Side-chain substitutions in a nanobody designed against a MarR family regulator

The target is a MarR family transcriptional regulator from Rhodospirillaceae, or possibly one domain of it: MPPPLPTTPVPALVLPQQRLLLQLVAMSGDIAVTHTAPSSILWRTLDECVAQRWVDRTEISPGVYKVTLRPRGRAIARAEEAGAPPGADT

The starting binder is a nanobody, numbered sequentially rather than by an antibody convention: DVQLVESGGGLVQPGGSLRLSCAASGDISIILLAGWYRQAPGKQRELVATIASSGRIKYADSVKGRFTISRDNAKNTVYLQMNSLRPEDTAVYYCNAIILDRGDILGSYWGQGTLVTVSS

The predicted pose of the binder on its target:
């Protein structure tokens, strides 16, 4: 069991770029990223979110990864988007 | 500095069409996600449509079949083609984008809005 979610929106330590990545995946659905710039903020942020088990990363073609939200990542995205439009994450 | 500027709003009769544009300026590497939102007087802002860099598109149910979102990556511009407009589409339309700039900064940006009025 991962750590229990708080009963109020008390965030885990979530960096601004991590929040944006989670919101990006939540709002857009799955995204595709290319592993060509491992030092970029986008790829580093992705690595961090995968390590926290907030997202999954699946190779869909050579060097191209599909990124999907895990339940904990979705909960973090929703906690920071109080009042998100219906259907954005449901 | 990244900025978004909407254009294309105006007054149109029911059944008419408008095309909104959202031009992103600044030192942009890629627009990862762009979307259109609208806010009618006295109502909450609501999602209209999104388009991801992958090409994945999502629409609000109220606009499916009537609105089409698209993007031109060379111009860093996102479009909303609005057909079969109805009085309930009257709102200020805002664009939002999640953008990676060339300084390797990931940010979320909003335009100032463009008014669409659908009236007889």
């Amino acid at each position: 069991m991962p750590p229990p979610l708080p009963t109020t929106p008390v965030p885990a330590l979530v960096l601004p770029q991590q929040r944006l990545l989670l919101q990006l995946v939540a709002m857009s659905g799955d995204i595709a990223v290319t592993h060509t710039a491992p030092s970029s903020i986008l790829w580093r942020t992705l690595d961090e979110c995968v390590a926290q088990r907030w997202v999954d990363r699946t190779e869909i073609s050579p060097g191209v990864y599909k990124v999907t939200l895990r339940p904990r990542g979705r909960a973090i995205a929703r906690a920071e988007e109080a009042g998100a439009p219906p259907g954005a994450d449901t | 500095d990244v900025q978004l500027v909407e254009s294309g709003g105006g007054l149109v009769q029911p059944g008419g069409s408008l095309r909104l544009s959202c031009a992103a300026s600044g030192d942009i590497s890629i627009i990862l996600l762009a979307g259109w939102y609208r806010q009618a007087p006295g109502k909450q802002r609501e999602l209209v449509a999104t388009i991801a860099s992958s090409g994945r598109i999502k629409y609000a149910d109220s606009v499916k079949g009537r609105f089409t979102i698209s993007r031109d990556n060379a111009k860093n511009t996102v479009y909303l083609q609005m057909n079969s407009l109805r009085p309930e589409d009257t709102a200020v339309y805002y664009c939002n984008a999640i953008i990676l700039d060339r300084g390797d900064i990931l940010g979320s940006y909003w335009g100032q809005g463009t008014l669409v009025t659908v009236s007889s």

The site comprises target residues Q17, L20, L21, Q23, L24, M27, S28, I41, L42 and E81 in helices, and G29, D30, S40 and P85 in loops. All structures and binding outcomes here are model outputs, and none is a measurement. Each mutant is built on and compared with the current lead, initially the starting design. Substituted residues always belong to the binder, and the residues they touch belong to the target.

The first mutant is R56->L + D104->E. R56, in CDR2, grazes S28, G29 and D30, while D104, in CDR3, rests against S40 and I41 and hydrogen bonds to the I41 backbone. The pair is predicted to be highly unfavorable for binding and is dropped. No reliable pose emerges to show why.

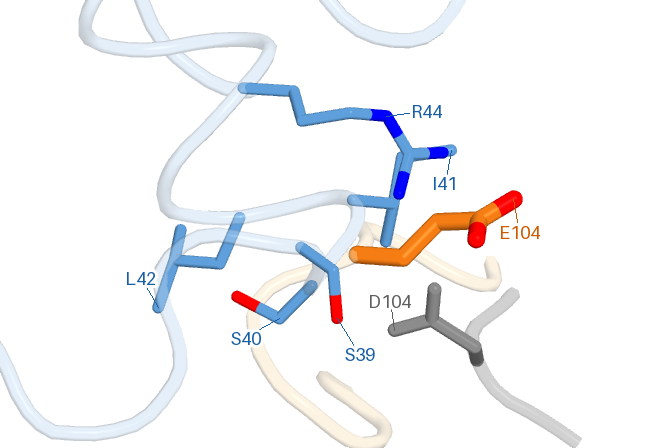
D104->E is laid onto the earlier pose near target S40 and I41, with the old side chain gray, the new one orange and target residues blue. Dashes in these pictures mark polar contacts in a single prediction; the description keeps to bonds found in a majority of the models.

In L106->T + S108->A, L106 starts against L20, which S108 only brushes. The modeled change appears to impair binding severely and is discarded. No dependable pose results, but threonine may be too short and polar to cover L20.

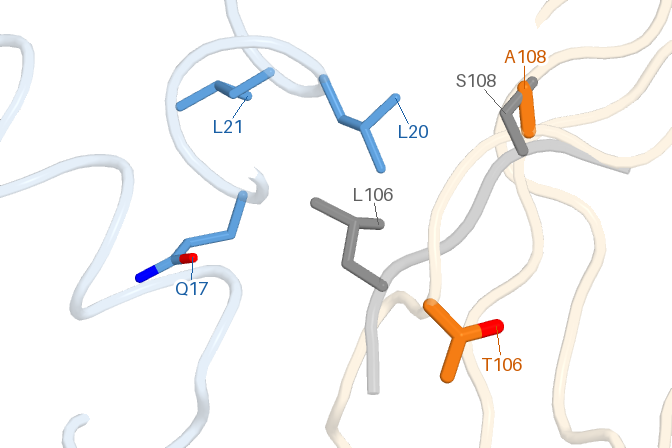
L106->T + S108->A is laid onto the earlier pose beside target Q17, L20 and L21.

G103->D + S108->L replaces a glycine with no stable contact and the serine that brushes L20. Should these substitutions be made, recognition is expected to improve, and this mutant becomes the current lead. D103 has no steady partner, L108 lightly touches L20 and Q23, and binder D104 releases S40 and I41. Leucine may extend the nonpolar surface, though such light contacts hardly explain the gain.

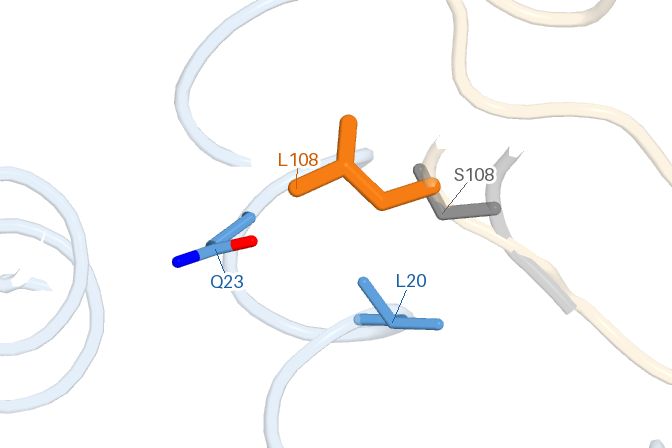
S108->L is shown with target L20 and Q23.

I105->H + G107->S alters an isoleucine lying against I41 and a glycine grazing L20. It is computed to be unfavorable for binding, and the current lead stands. The binder shifts, H105 has no steady contact, and binder L106 loses L21 and a backbone hydrogen bond to Q17. These losses may outweigh the packing gained elsewhere.

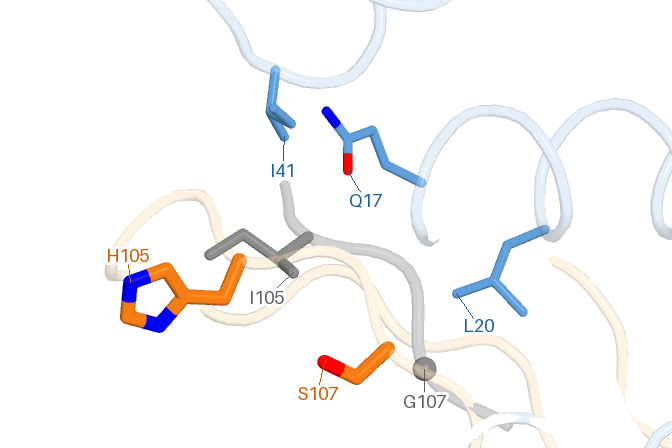
I105->H + G107->S is shown with target Q17, L20 and I41.

What is modeled next is L33->V + I57->T + N96->K + I105->H. L33, in CDR1, contacts M27 and S28, I105 contacts I41, and the other two lack stable partners. The combination appears to enhance predicted binding and becomes the current lead. In a shifted pose, V33 covers L24, M27 and S28, K96 reaches M27, and binder D104 regains its original contacts, while T57 and H105 touch nothing consistently. Compact valine and the long lysine chain may fit well around M27, but neither is tested alone.

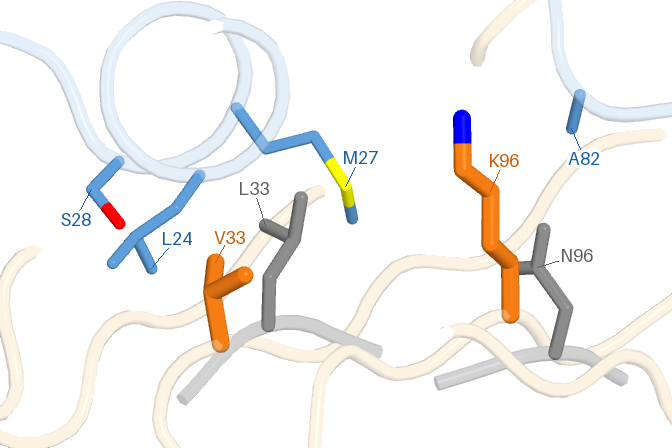
L33->V + N96->K is shown with target L24, M27 and S28.

A52->L + D104->R changes the alanine against S28 and the aspartate on S40 and I41. Should it be made, predicted recognition will deteriorate, so it is not kept. The binder moves: L52 meets L20, R104 hydrogen bonds to the backbone of target S28 and A32, and binder V33 leaves L24 and S28. Leucine may be too bulky beside S28.

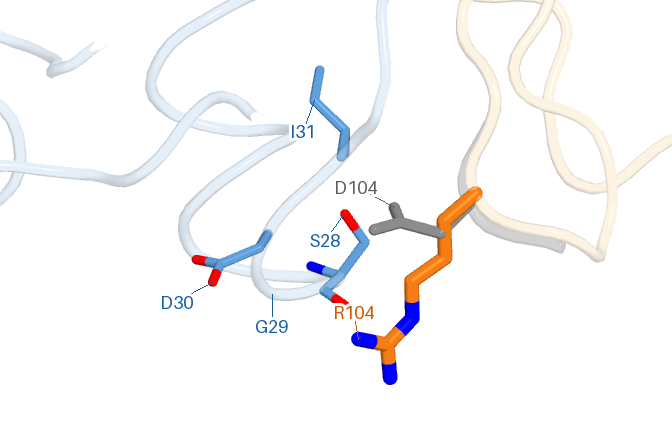
D104->R is shown near target S28, G29 and D30, with the old binder laid onto the new pose.

T50->Y + D104->Q replaces a threonine touching M27 and the same aspartate on S40 and I41. It is predicted to be unfavorable and is set aside. Y50 still touches M27 and hydrogen bonds to its backbone, but Q104 makes only glancing contacts, and the shifted pose costs binder V33 and K96 packing. The ring may displace its neighbors.

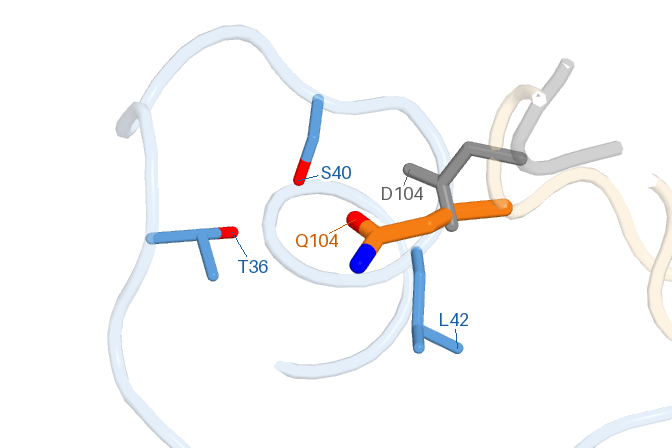
D104->Q is shown near target T36, S40 and L42, with the old binder laid onto the new pose.

The case modeled here is L32->Y + L106->I, at leucines covering L24 and L20 respectively, and it appears to impair binding greatly. The current lead stays. The mutant cannot be placed reliably; since both replacements retain nonpolar surface, shape may matter at one or both positions.

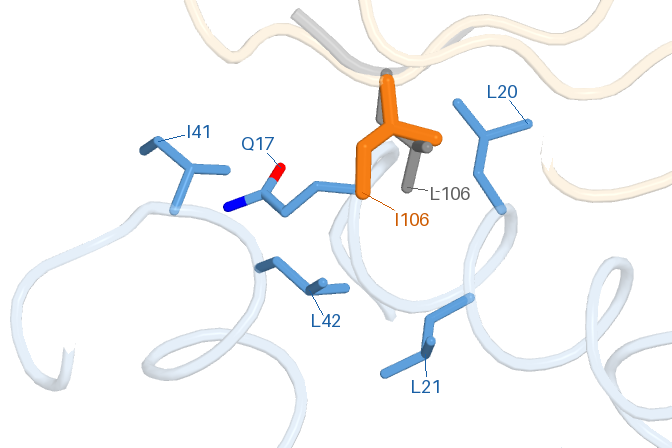
L106->I is shown with target L20, L21 and L42.

V33->L + K96->N reverts the valine on L24, M27 and S28 and the lysine on M27. With both reverted, recognition is expected to deteriorate sharply, so valine and lysine are retained. No convincing pose forms. The result suggests that the current lead depends on at least one of them.

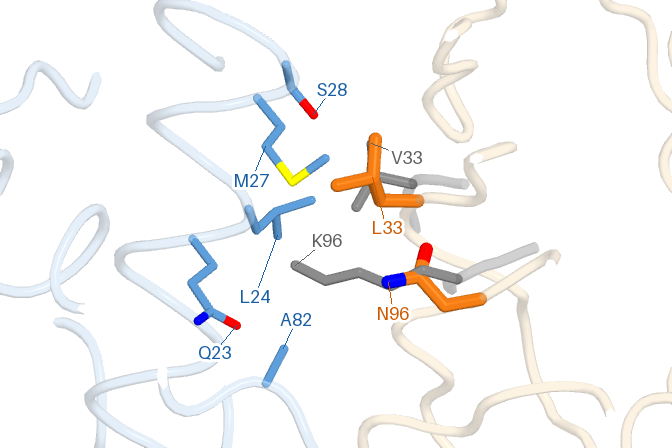
V33->L + K96->N is shown with target L24, M27 and S28.

K58->V + D104->Y removes a lysine hydrogen bonded to the A26 and M27 backbone, along with the aspartate on S40 and I41. It is computed to be unfavorable and is dropped. V58 has no stable contact, while Y104 lies against A37 and S40. Valine cannot supply the lysine's hydrogen bonds, which may account for the decline.

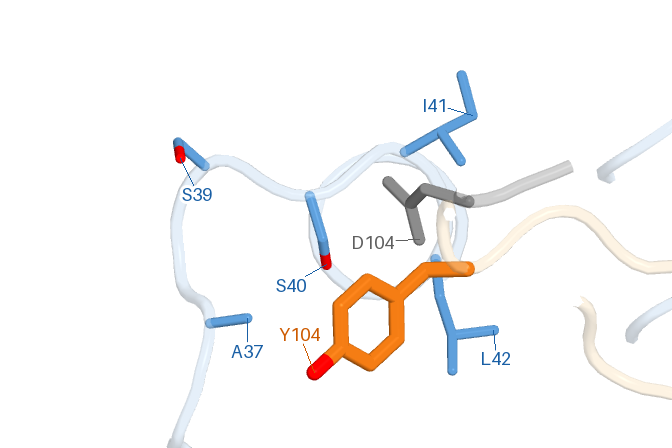
D104->Y is shown with target A37, S40 and I41.

In I98->W + D104->K, the isoleucine starts against Q23 and L24, and the aspartate against S40 and I41. As modeled, the change appears to impair binding severely and is rejected. There is no trustworthy pose, but tryptophan could crowd the helix, and the charge reversal could also contribute.

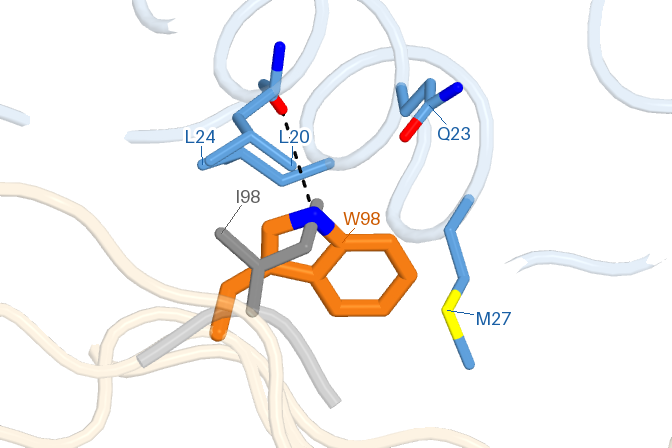
I98->W is shown with target L20, Q23, L24 and M27.

V33->N + A52->N changes two residues touching S28, with V33 also covering L24 and M27. Should it be made, predicted recognition will deteriorate greatly, leaving the current lead in place. N33 keeps M27 and hydrogen bonds to S28 but loses L24, and N52 only skims S28. The new hydrogen bonding probably fails to repay the cost of stripping water from polar amides.

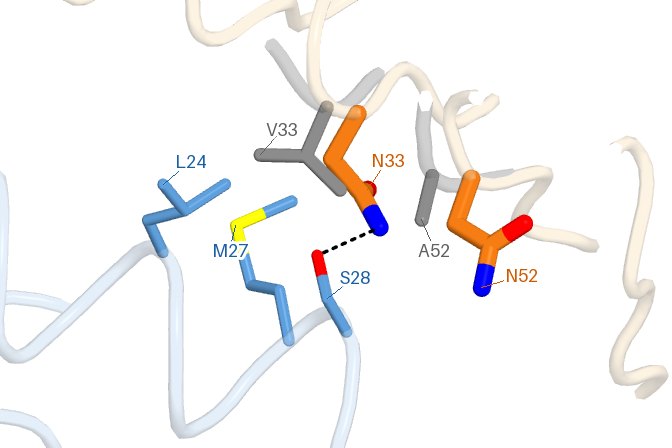
V33->N + A52->N is shown with target L24, M27 and S28.

I98->K + L106->Q replaces the isoleucine on Q23 and L24 and the leucine on L20. It is predicted to be strongly unfavorable and is discarded. No reliable pose is found, plausibly because charged and polar groups are poor partners for the target's leucines.

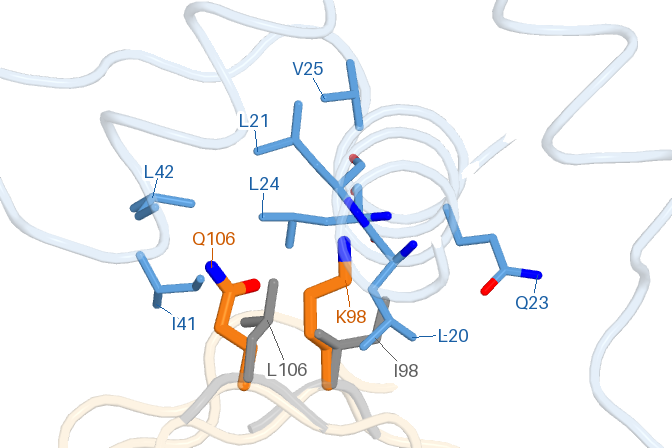
I98->K + L106->Q is laid onto the earlier pose beside target L20, Q23 and L24.

What is modeled in this case is A52->T + I99->V, where A52 touches S28 and I99 has no steady partner. It appears to enhance predicted binding and becomes the current lead. T52 keeps S28, and V99 remains unengaged. In CDR3, D104 releases its contacts, H105 settles against I41, and L106 gains L21 and a backbone hydrogen bond to Q17. The benefit may come from this loop adjustment, which either substitution could cause.

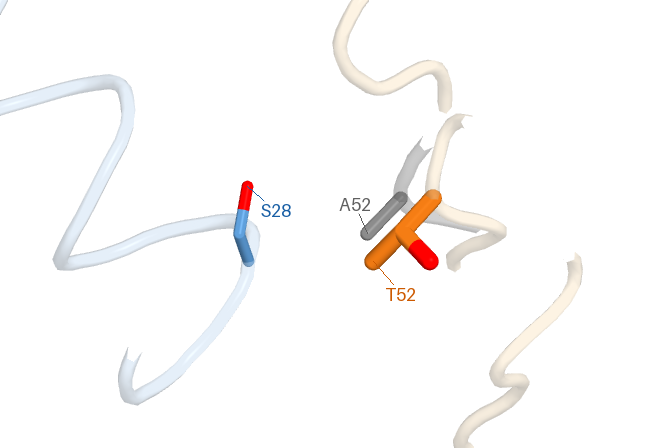
A52->T is shown with target S28.

V33->L + K96->N + R102->P + H105->P combines two reversions with two prolines. V33 covers L24, M27 and S28, K96 touches M27 and now forms a salt bridge with E81, H105 meets I41, and R102 has no stable contact. Should all four be made, recognition is expected to deteriorate sharply, so none is kept. No dependable pose remains. The reversions were already costly together, and the prolines may additionally distort CDR3.

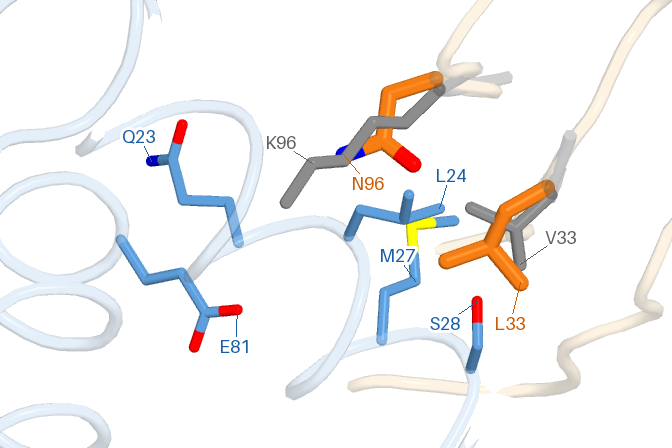
V33->L + K96->N is laid onto the earlier pose beside target L24, M27, S28 and E81.

T50->F + L108->G alters the threonine on M27 and the leucine now seated against L20 and Q23. It is computed to be highly unfavorable and is dropped. F50 contacts M27 and S28, binder I98 loses M27, and G108 scarcely reaches L20. Glycine gives up nonpolar surface, and the ring, like the earlier tyrosine, may disturb neighboring packing.

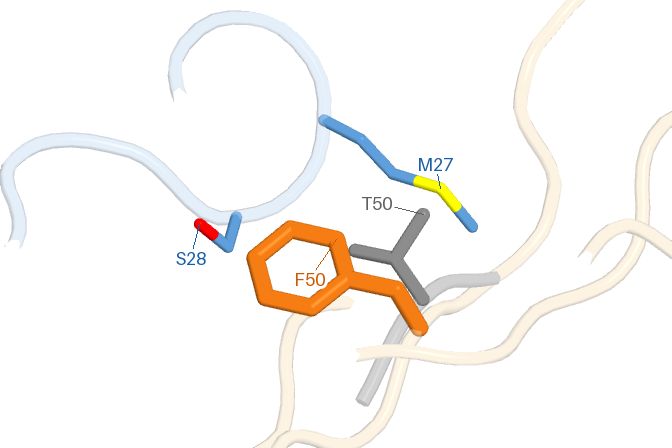
T50->F is shown with target M27 and S28.

In K96->N + H105->I, the lysine initially engages M27 and E81, and the histidine I41. The modeled pair appears to impair binding greatly and is not adopted. The pose shifts: I105 still meets I41, but N96 only grazes M27 and binder V33 loses S28. Losing the lysine's reach and charge is the likelier cause, although it is not isolated.

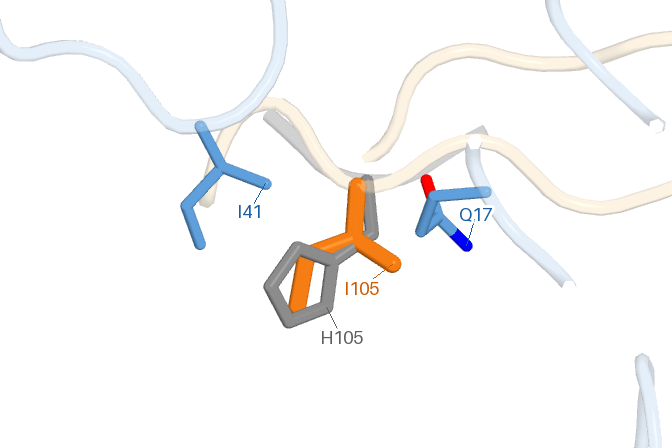
H105->I is shown with target Q17 and I41.

The best design overall carries L33->V + A52->T + I57->T + N96->K + I99->V + G103->D + I105->H + S108->L. It is predicted to bind far better than the start, with moderate confidence in its interface. Its sequence is: DVQLVESGGGLVQPGGSLRLSCAASGDISIILVAGWYRQAPGKQRELVATITSSGRTKYADSVKGRFTISRDNAKNTVYLQMNSLRPEDTAVYYCKAIVLDRDDHLGLYWGQGTLVTVSS

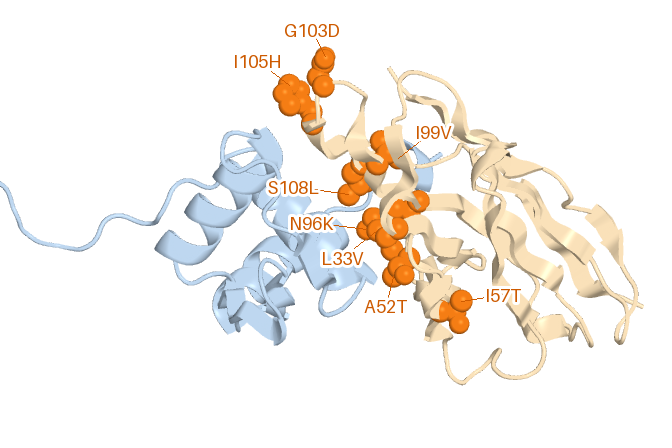
The final complex is shown with the target pale blue, the binder pale orange and side chains that differ from the start as orange spheres.

The predictions favor aliphatic side chains along the target helix from L20 to S28. Binder L32, V33 and I98 surround target L24, while L106 and L108 cover target L20. Small residues suit binder positions 50 and 52, beside target M27 and S28. Around this core, the favored design has K96 pairing with target E81, H105 against target I41 and R56 hydrogen bonding to the backbone of target S28 and D30, and it retains K58. D104 also seems worth keeping, since every mutant replacing it fares worse, although its contacts come and go and do not explain this.

The predictions disfavor aromatic rings at binder positions 32, 50 and 98, polar replacements at 33, 98 and 106, leucine or asparagine at 52, and loss of K96 or L108. Because all substitutions are made in combination, each of these single-position preferences remains an inference.